The target is a ubiquitin-like domain-containing protein from an Acidobacteriota bacterium, and the sequence used may be only one domain of it. The site spans an exposed beta strand, the loop after it and a neighbouring helix. The binder is a nanobody, numbered sequentially along its chain rather than by an antibody scheme.

Target sequence: MSVTAIADHGFEVSDVTGQKVLSVSNVPDDVTVSDLVQGLVGRMRLPSNDAAGRPMSYHARLDREGRHLQGTERVRESLQPGDRLVLQPNVDAGSSRRSDGQV

Starting nanobody: EVQLVESGGGLVQPGGSLRLSCTASGMLSNVKSMGWYRQAPGNQRELAATIKSSGSTNYADSVKGRFTISRDKNTVYLQMNSLKPEDTAVYYCHLAKPLDLGGDMHYWGQGTQVTVSS

Computed backbone of the complex, before any changes:
Amino acid sequence: MSVTAIADHGFEVSDVTGQKVLSVSNVPDDVTVSDLVQGLVGRMRLPSNDAAGRPMSYHARLDREGRHLQGTERVRESLQPGDRLVLQPNVDAGSSRRSDGQV
Amino acid sequence: EVQLVESGGGLVQPGGSLRLSCTASGMLSNVKSMGWYRQAPGNQRELAATIKSSGSTNYADSVKGRFTISRDKNTVYLQMNSLKPEDTAVYYCHLAKPLDLGGDMHYWGQGTQVTVSS
């Protein structure tokens, strides 16, 4: 990160298209990946419902490690300065629910 | 979302002056600070000047006494006097806001080129 490392205590977060990008720093020690994702979806104006009107949830992909982060991970423990996260919608997890489970 | 629009860069001789401006628009509640960072060829982007919502200012040692940051509502200015070739860089407007969960969000302008040469 040669030319953009001035926020070396922070990280970038983007949507899947790369069109919405936010730089974030100084996240408190007790914040989990789940907390971070929930707090950023609204700020980045990411869709809150899928095309069928059902609520959407998101997860974060960490570029440096090439992996999806678990929601229970602590941000300070899993991220390093200069990291990039991509917020990706969870696919198929909620769309395959059986209708007989609803009232 | 915040947008930052910069202007005022250009070519100037050593000893000259320039005034940069940056206007912020969009979601501007709770802005913590605005400021200017600069990036010379081959270097990392570094702080030049910041101004907090309190009016408190901070300057890099390399520009103290020559640069003055000021703010009028949602527009921040950088008055650059006694310019030196070492001040040649792209200057980026910067804005910081708090996140509700804690921490800070950072927004950047497109950058404006300042070139100081004889």

All structures and binding effects described here, however plausible, are computed predictions and have not been measured.

At the start, the nanobody's CDR3 loop lies along target residues Leu22 to Asn26 and reaches across to the helix bearing Leu36, Leu40 and Arg43. Its framework residues Tyr37, Arg45 and Trp108 rest against target Ile6. Mutations are always in the nanobody, and each mutant is compared with the template, the best design so far.

What happens when Gly103 to Ser is combined with Tyr107 to Ile? Gly103 only grazes target Ser25 to Pro28, while Tyr107 packs on target Leu22.

Result: Predicted affinity falls sharply, and no reliable binding pose emerges. The serine may crowd the loop, or isoleucine may cover Leu22 less well than a flat ring does. The pair cannot separate these possibilities.

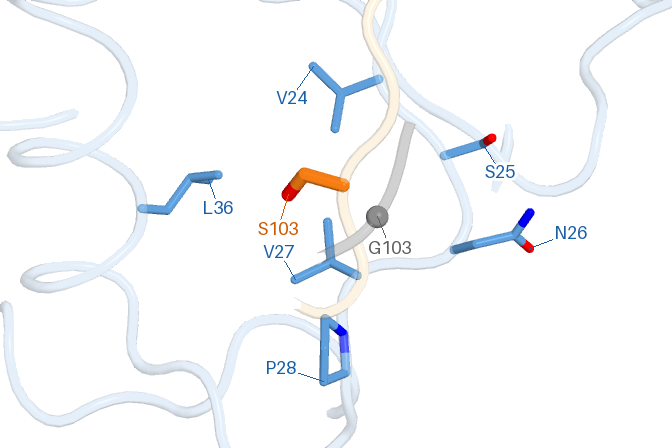
Gly103 to Ser, laid onto the template's pose near target Ser25 to Pro28, with old side chains gray, new ones orange and target residues blue. In every panel, a dashed line is a polar contact in that particular model; the text follows the consensus of the predictions, so the two can differ.

Gly102 sits lightly against target Asn26, Val27 and Pro28. What does Gly102 to Pro do on its own?

Result: This mutant is a far poorer predicted binder, with no dependable placement on the target. Glycine allows backbone angles that proline's ring forbids, and the CDR3 turn may need them.

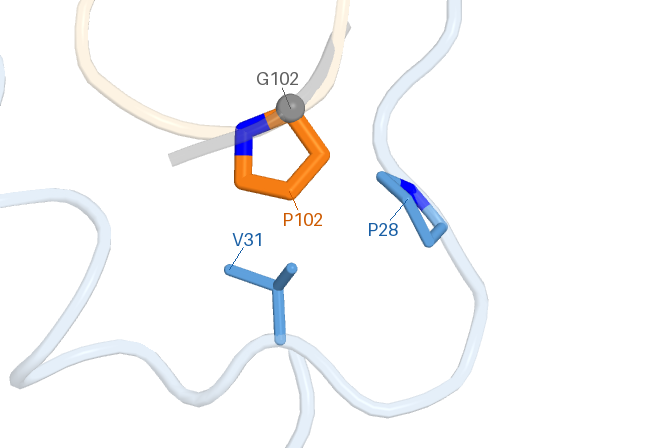
Gly102 to Pro beside target Pro28 and Val31.

How do Gly102 to Val and Gly103 to Ile fare together? Both glycines skim the target loop around Val27 and Pro28.

Result: The modelled interface deteriorates badly, leaving the pose uncertain. Although the nearby surface is partly hydrophobic, these beta-branched residues are bulky close to the backbone and probably hinder the turn.

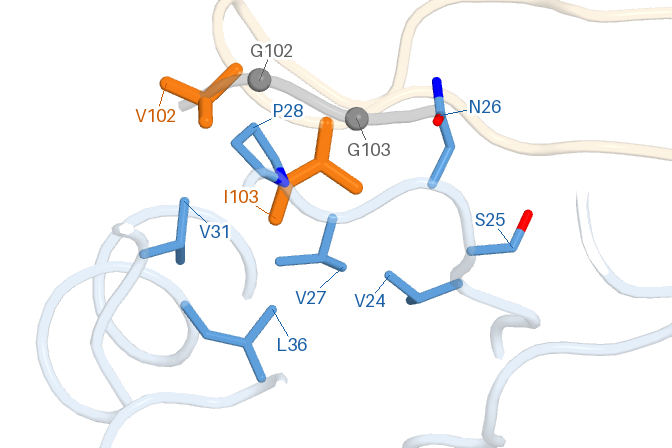
Gly102 to Val and Gly103 to Ile near target Val27, Pro28 and Val31.

Asp104 makes a backbone-to-backbone hydrogen bond with target Ser25 and also bonds to Asn26. His106 pairs its backbone with target Ser23, packs on Ser23 and Val24, and hydrogen-bonds to Ser25. What follows from Asp104 to Val with His106 to Thr?

Result: The pair is expected to reduce affinity greatly, and no trustworthy complex forms. Valine and threonine usually suit strands, so the loss may lie in the side chains: valine's cannot hydrogen-bond, and threonine's has less reach than histidine's.

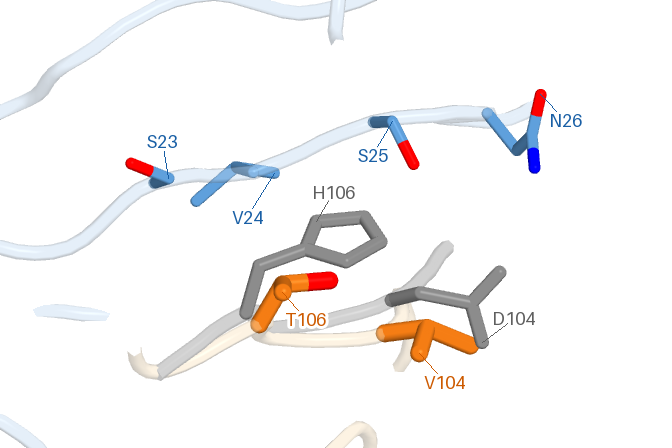
Asp104 to Val and His106 to Thr, overlaid on the template's pose along target Ser23 to Asn26.

What is the effect of Gly103 to Ala alone, which adds a methyl group where the nanobody brushes target Ser25 to Pro28?

Result: The mutant underperforms severely in silico and has no settled pose. Since even a methyl group is enough, position 103 probably needs glycine's backbone freedom or its lack of bulk. That could also account for the earlier mutants that replaced this glycine.

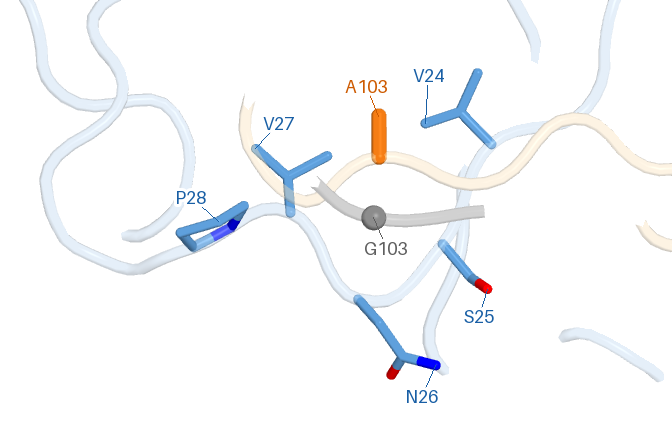
Gly103 to Ala, superimposed on the template's pose beside target Val24 to Pro28.

Leu99 packs on target Leu40, and Leu101 on target Val31 and Leu36. How does the design respond to Leu99 to His plus Leu101 to Pro?

Result: Predicted affinity drops steeply, and the nanobody cannot be placed with confidence. Histidine brings polarity to a hydrophobic patch, while proline shortens a side chain and constrains the loop. Their shares of the loss are unknown.

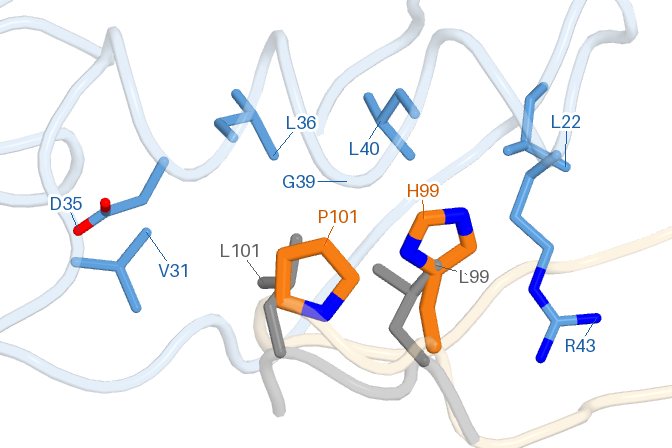
Leu99 to His and Leu101 to Pro, set on the template's pose facing target Val31, Leu36 and Leu40.

What comes of Gly103 to Thr with Asp104 to Ser? The glycine lies just against the target loop, and the aspartate hydrogen-bonds to target Ser25 and Asn26.

Result: A much poorer predicted binder results, its position on the target unresolved. Losing Gly103 is probably sufficient, as the alanine mutant suggests, so little can be learned about serine at 104.

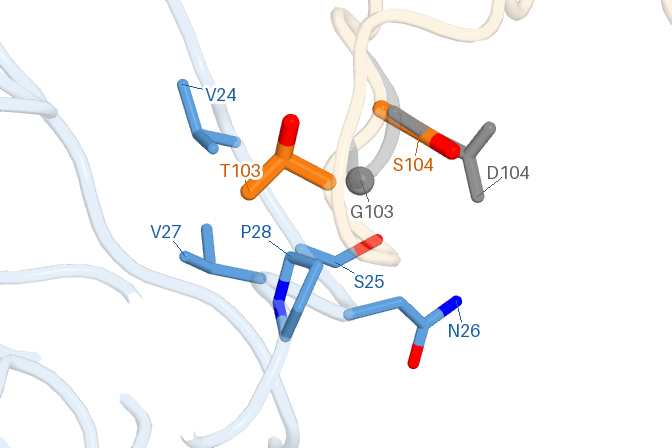
Gly103 to Thr and Asp104 to Ser, laid onto the template's pose near target Ser25 and Asn26.

Met105 packs on target Leu22 and Arg43, whereas Gly103 makes only glancing contact around Val27. What if Gly103 to Ile is paired with Met105 to Leu?

Result: The modelled interface deteriorates greatly, with no convincing pose. Methionine to leucine is a conservative exchange, but any effect it has is probably masked by the missing glycine.

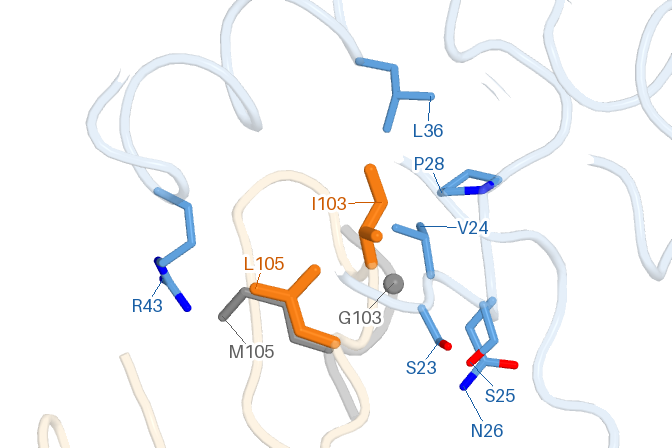
Gly103 to Ile and Met105 to Leu, with target Val24, Asn26, Pro28 and Arg43.

What does Leu101 to Ala do by itself, given that the leucine lies against target Val31 and Leu36?

Result: Predicted affinity falls by a large margin. A pose survives, but Ala101 packs on target Asp35 and reaches neither of the leucine's partners. A methyl group seems too small to cover this hydrophobic spot.

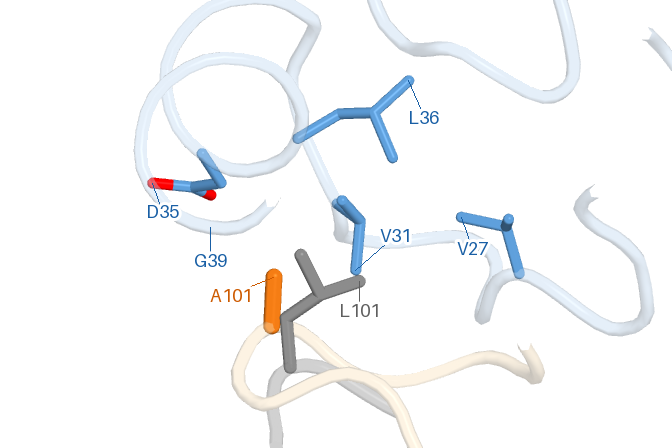
Leu101 to Ala among target Val31, Asp35 and Leu36.

Pro98 hardly meets target Arg43, and Gly103 is similarly faint against Ser25 to Pro28. How do Pro98 to Trp and Gly103 to Met perform?

Result: Together they underperform heavily in silico, and the binding mode is unclear. Tryptophan adds bulk and removes proline's rigidity, but replacing Gly103 could explain the outcome without it.

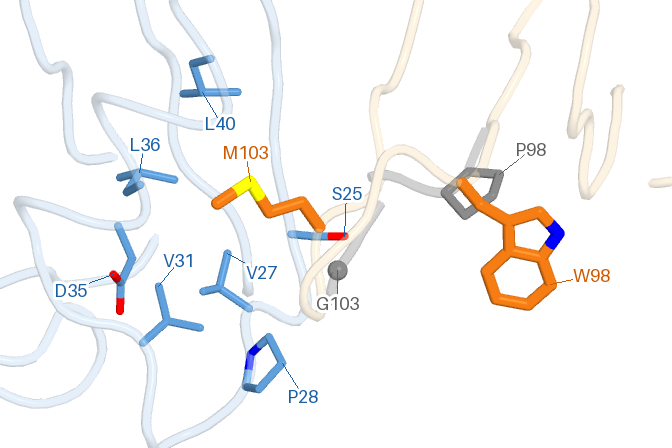
Pro98 to Trp and Gly103 to Met, overlaid on the template's pose with target Val27, Leu36 and Leu40.

What about Leu101 to Met with Asp104 to Gly? The leucine contacts target Val31 and Leu36, and the aspartate bonds to target Ser25 and Asn26.

Result: This combination is expected to reduce affinity markedly, and it yields no firm pose. Methionine stays hydrophobic but is more flexible, and glycine may loosen the backbone that pairs with Ser25. Either or both could be responsible.

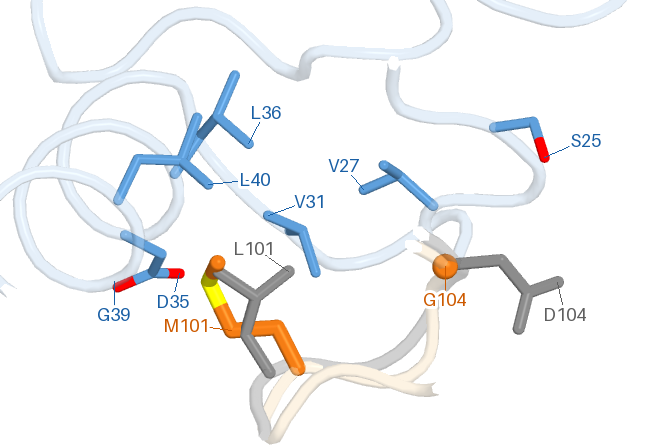
Leu101 to Met and Asp104 to Gly, placed on the template's pose near target Ser25, Val31 and Leu36.

Ser29, in the nanobody's CDR1, has no lasting target contact, and Gly102 grazes target Asn26 to Pro28. What is the outcome of Ser29 to Phe with Gly102 to Ser?

Result: The mutant is a far poorer predicted binder and lacks a credible pose. Like proline and valine, serine may disturb a turn that needs Gly102, though an indirect effect of Phe29 cannot be excluded.

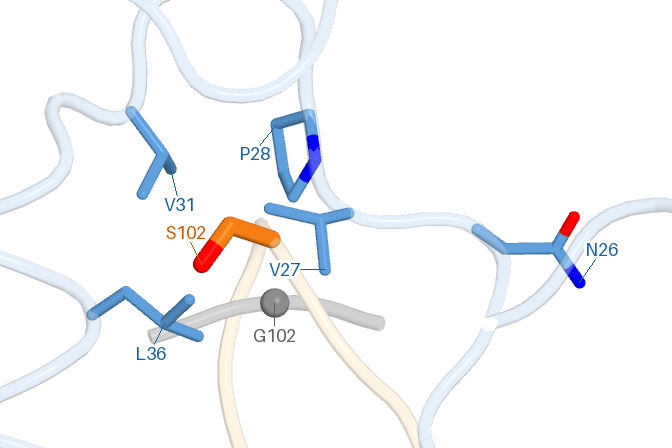
Gly102 to Ser, superimposed on the template's pose beside target Asn26, Val27 and Pro28.

Leu99 rests on target Leu40, and Asp100 forms a salt bridge with target Arg43. What happens with Leu99 to Asn and Asp100 to Thr?

Result: Predicted affinity plunges, and no pose can be trusted. Asparagine, like histidine earlier, puts a polar group against Leu40, while threonine removes a negative charge. The two effects cannot be told apart here.

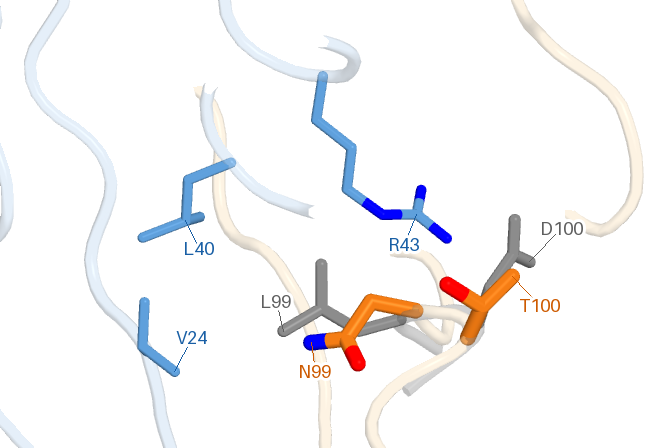
Leu99 to Asn and Asp100 to Thr near target Val24, Leu40 and Arg43.

How does Asp100 to Glu fare alongside Met105 to Leu? The aspartate pairs with target Arg43, and the methionine packs on target Leu22 and Arg43.

Result: The modelled interface improves, and this mutant becomes the template. Glu100 makes no steady contact, so the salt bridge is evidently dispensable in this design. Leu105 keeps the methionine's partners. Elsewhere, His106 gains packing on target His9, and Tyr37 leaves target Ile6. The less flexible leucine may help seat the loop, but the contacts do not clearly explain the gain, and neither mutation was tested alone.

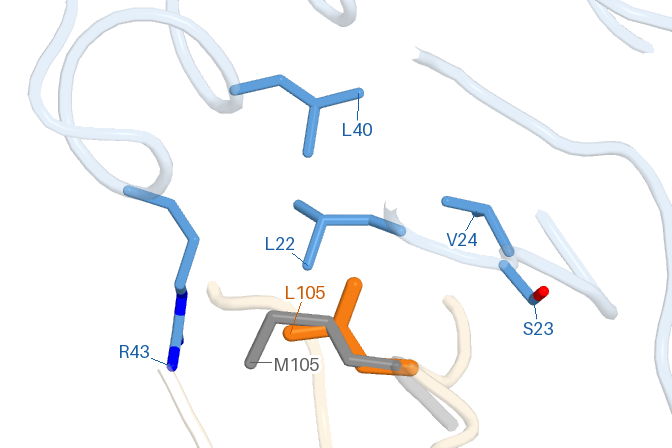
Met105 to Leu among target Leu22, Val24 and Arg43.

On the template carrying Glu100 and Leu105, what does Leu99 to Phe do? The leucine packs on target Leu40.

Result: Predicted affinity rises, and Phe99 is carried forward in the new template. Its ring packs on target Val24, Leu36, Gly39 and Leu40, apparently filling a hydrophobic hollow between strand and helix, where Gly39 leaves room. Its neighbours adjust: Leu101 trades target Leu36 for Asp35, Leu105 trades Leu22 for Val24, and Asp104 loses its bond to Asn26. The broader packing seems to outweigh those losses.

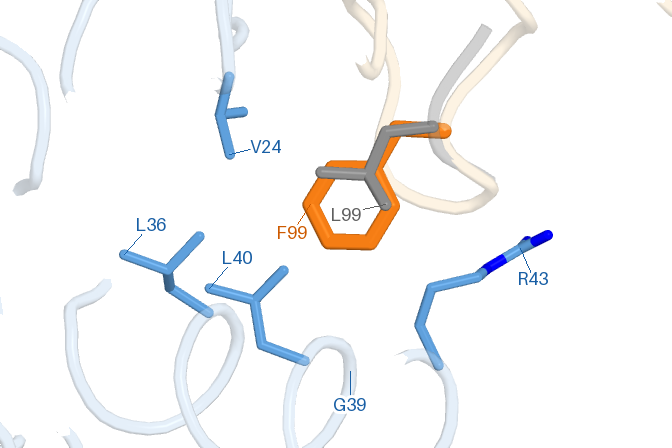
Leu99 to Phe facing target Val24, Leu36, Gly39 and Leu40.

Phe99 now contacts target Val24, Leu36, Gly39 and Leu40, and Leu101 contacts Val31 and Asp35. What follows from Phe99 to Leu with Leu101 to Pro?

Result: The mutant underperforms in silico, so the template stays. Leu99 reaches only Leu40, and Leu105 loses Val24, while Pro101 keeps Val31 and Asp35. The nanobody's Glu1 now packs on target Arg43, and Asp104 regains its bond to Asn26. Losing the ring is a likely cause, though proline may contribute. Because a pose persists, proline at 101 does not always disrupt the modelled complex.

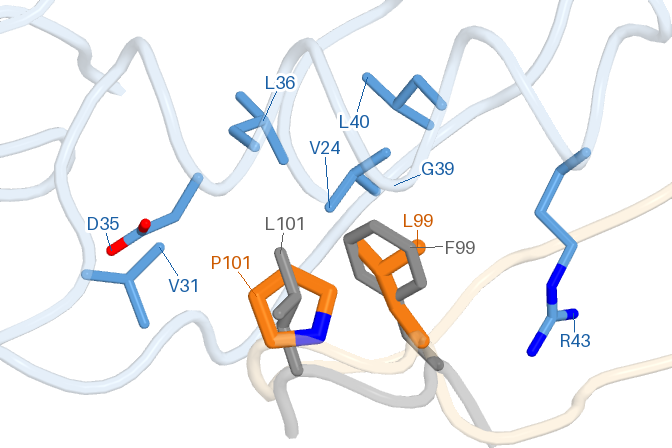
Phe99 to Leu and Leu101 to Pro, with target Val24, Val31, Asp35 and Leu40.

What is the effect of Glu100 to Ser with Gly103 to Glu? Glu100 only brushes target Gly39 and Arg43, and Gly103 skims target Ser25 to Pro28.

Result: The modelled interface deteriorates drastically, and no clear pose remains. This matches every other replacement of Gly103, although removing the negative charge near Arg43 may also matter.

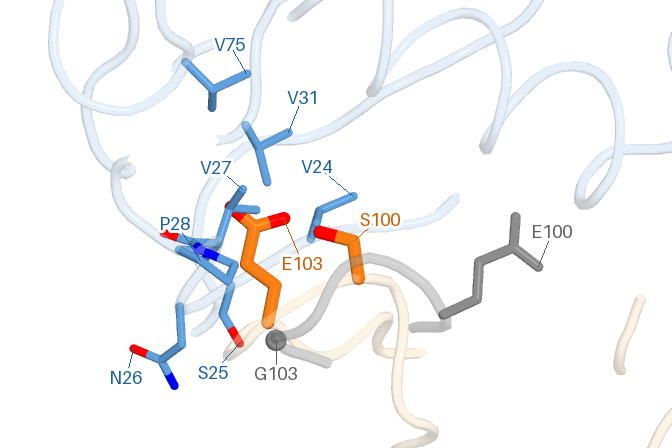
Glu100 to Ser and Gly103 to Glu, laid onto the template's pose with target Ser25 to Pro28.

The best design overall carries Leu99 to Phe, Asp100 to Glu and Met105 to Leu. It is a far better predicted binder than the starting nanobody, and its interface is modelled with confidence.

Final nanobody: EVQLVESGGGLVQPGGSLRLSCTASGMLSNVKSMGWYRQAPGNQRELAATIKSSGSTNYADSVKGRFTISRDKNTVYLQMNSLKPEDTAVYYCHLAKPFELGGDLHYWGQGTQVTVSS

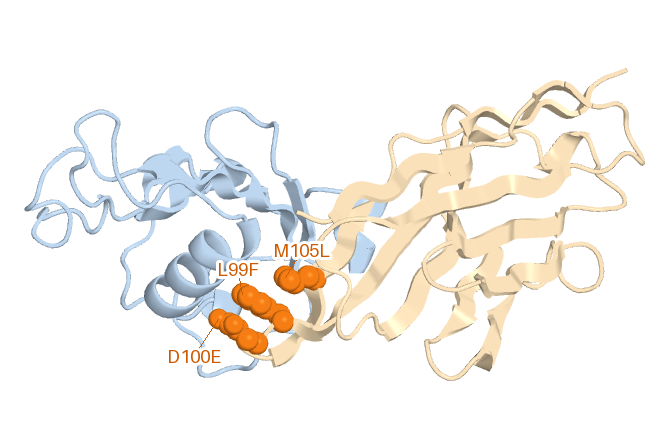
The final complex, with the target pale blue, the nanobody pale orange and the side chains that differ from the start as orange spheres.

For this target, the predictions favor a CDR3 that pairs with the exposed strand and packs hydrophobic side chains against the helix. Position 99 does best with phenylalanine, spanning target Val24, Leu36, Gly39 and Leu40. Position 101 favors leucine's reach toward target Val31, and leucine at 105 fits against target Val24 and Arg43. Glutamate at 100 accompanies the gains without a steady salt bridge.

Along the strand, the favored design keeps Asp104 and His106, whose backbones bond to target Ser25 and Ser23, and Tyr107 on target Leu22. Their side chains were changed only in pairs of mutations, so their individual needs are less certain. The nanobody's Tyr37, His94, His106 and Trp108 gather around target His9, with Tyr37 donating or accepting a hydrogen bond.

The predictions argue against shrinking Leu101 to alanine and, more tentatively, against polar residues at 99. Above all, they favor keeping Gly102 and Gly103: these residues scarcely contact the target, yet every mutant replacing either is a far poorer predicted binder.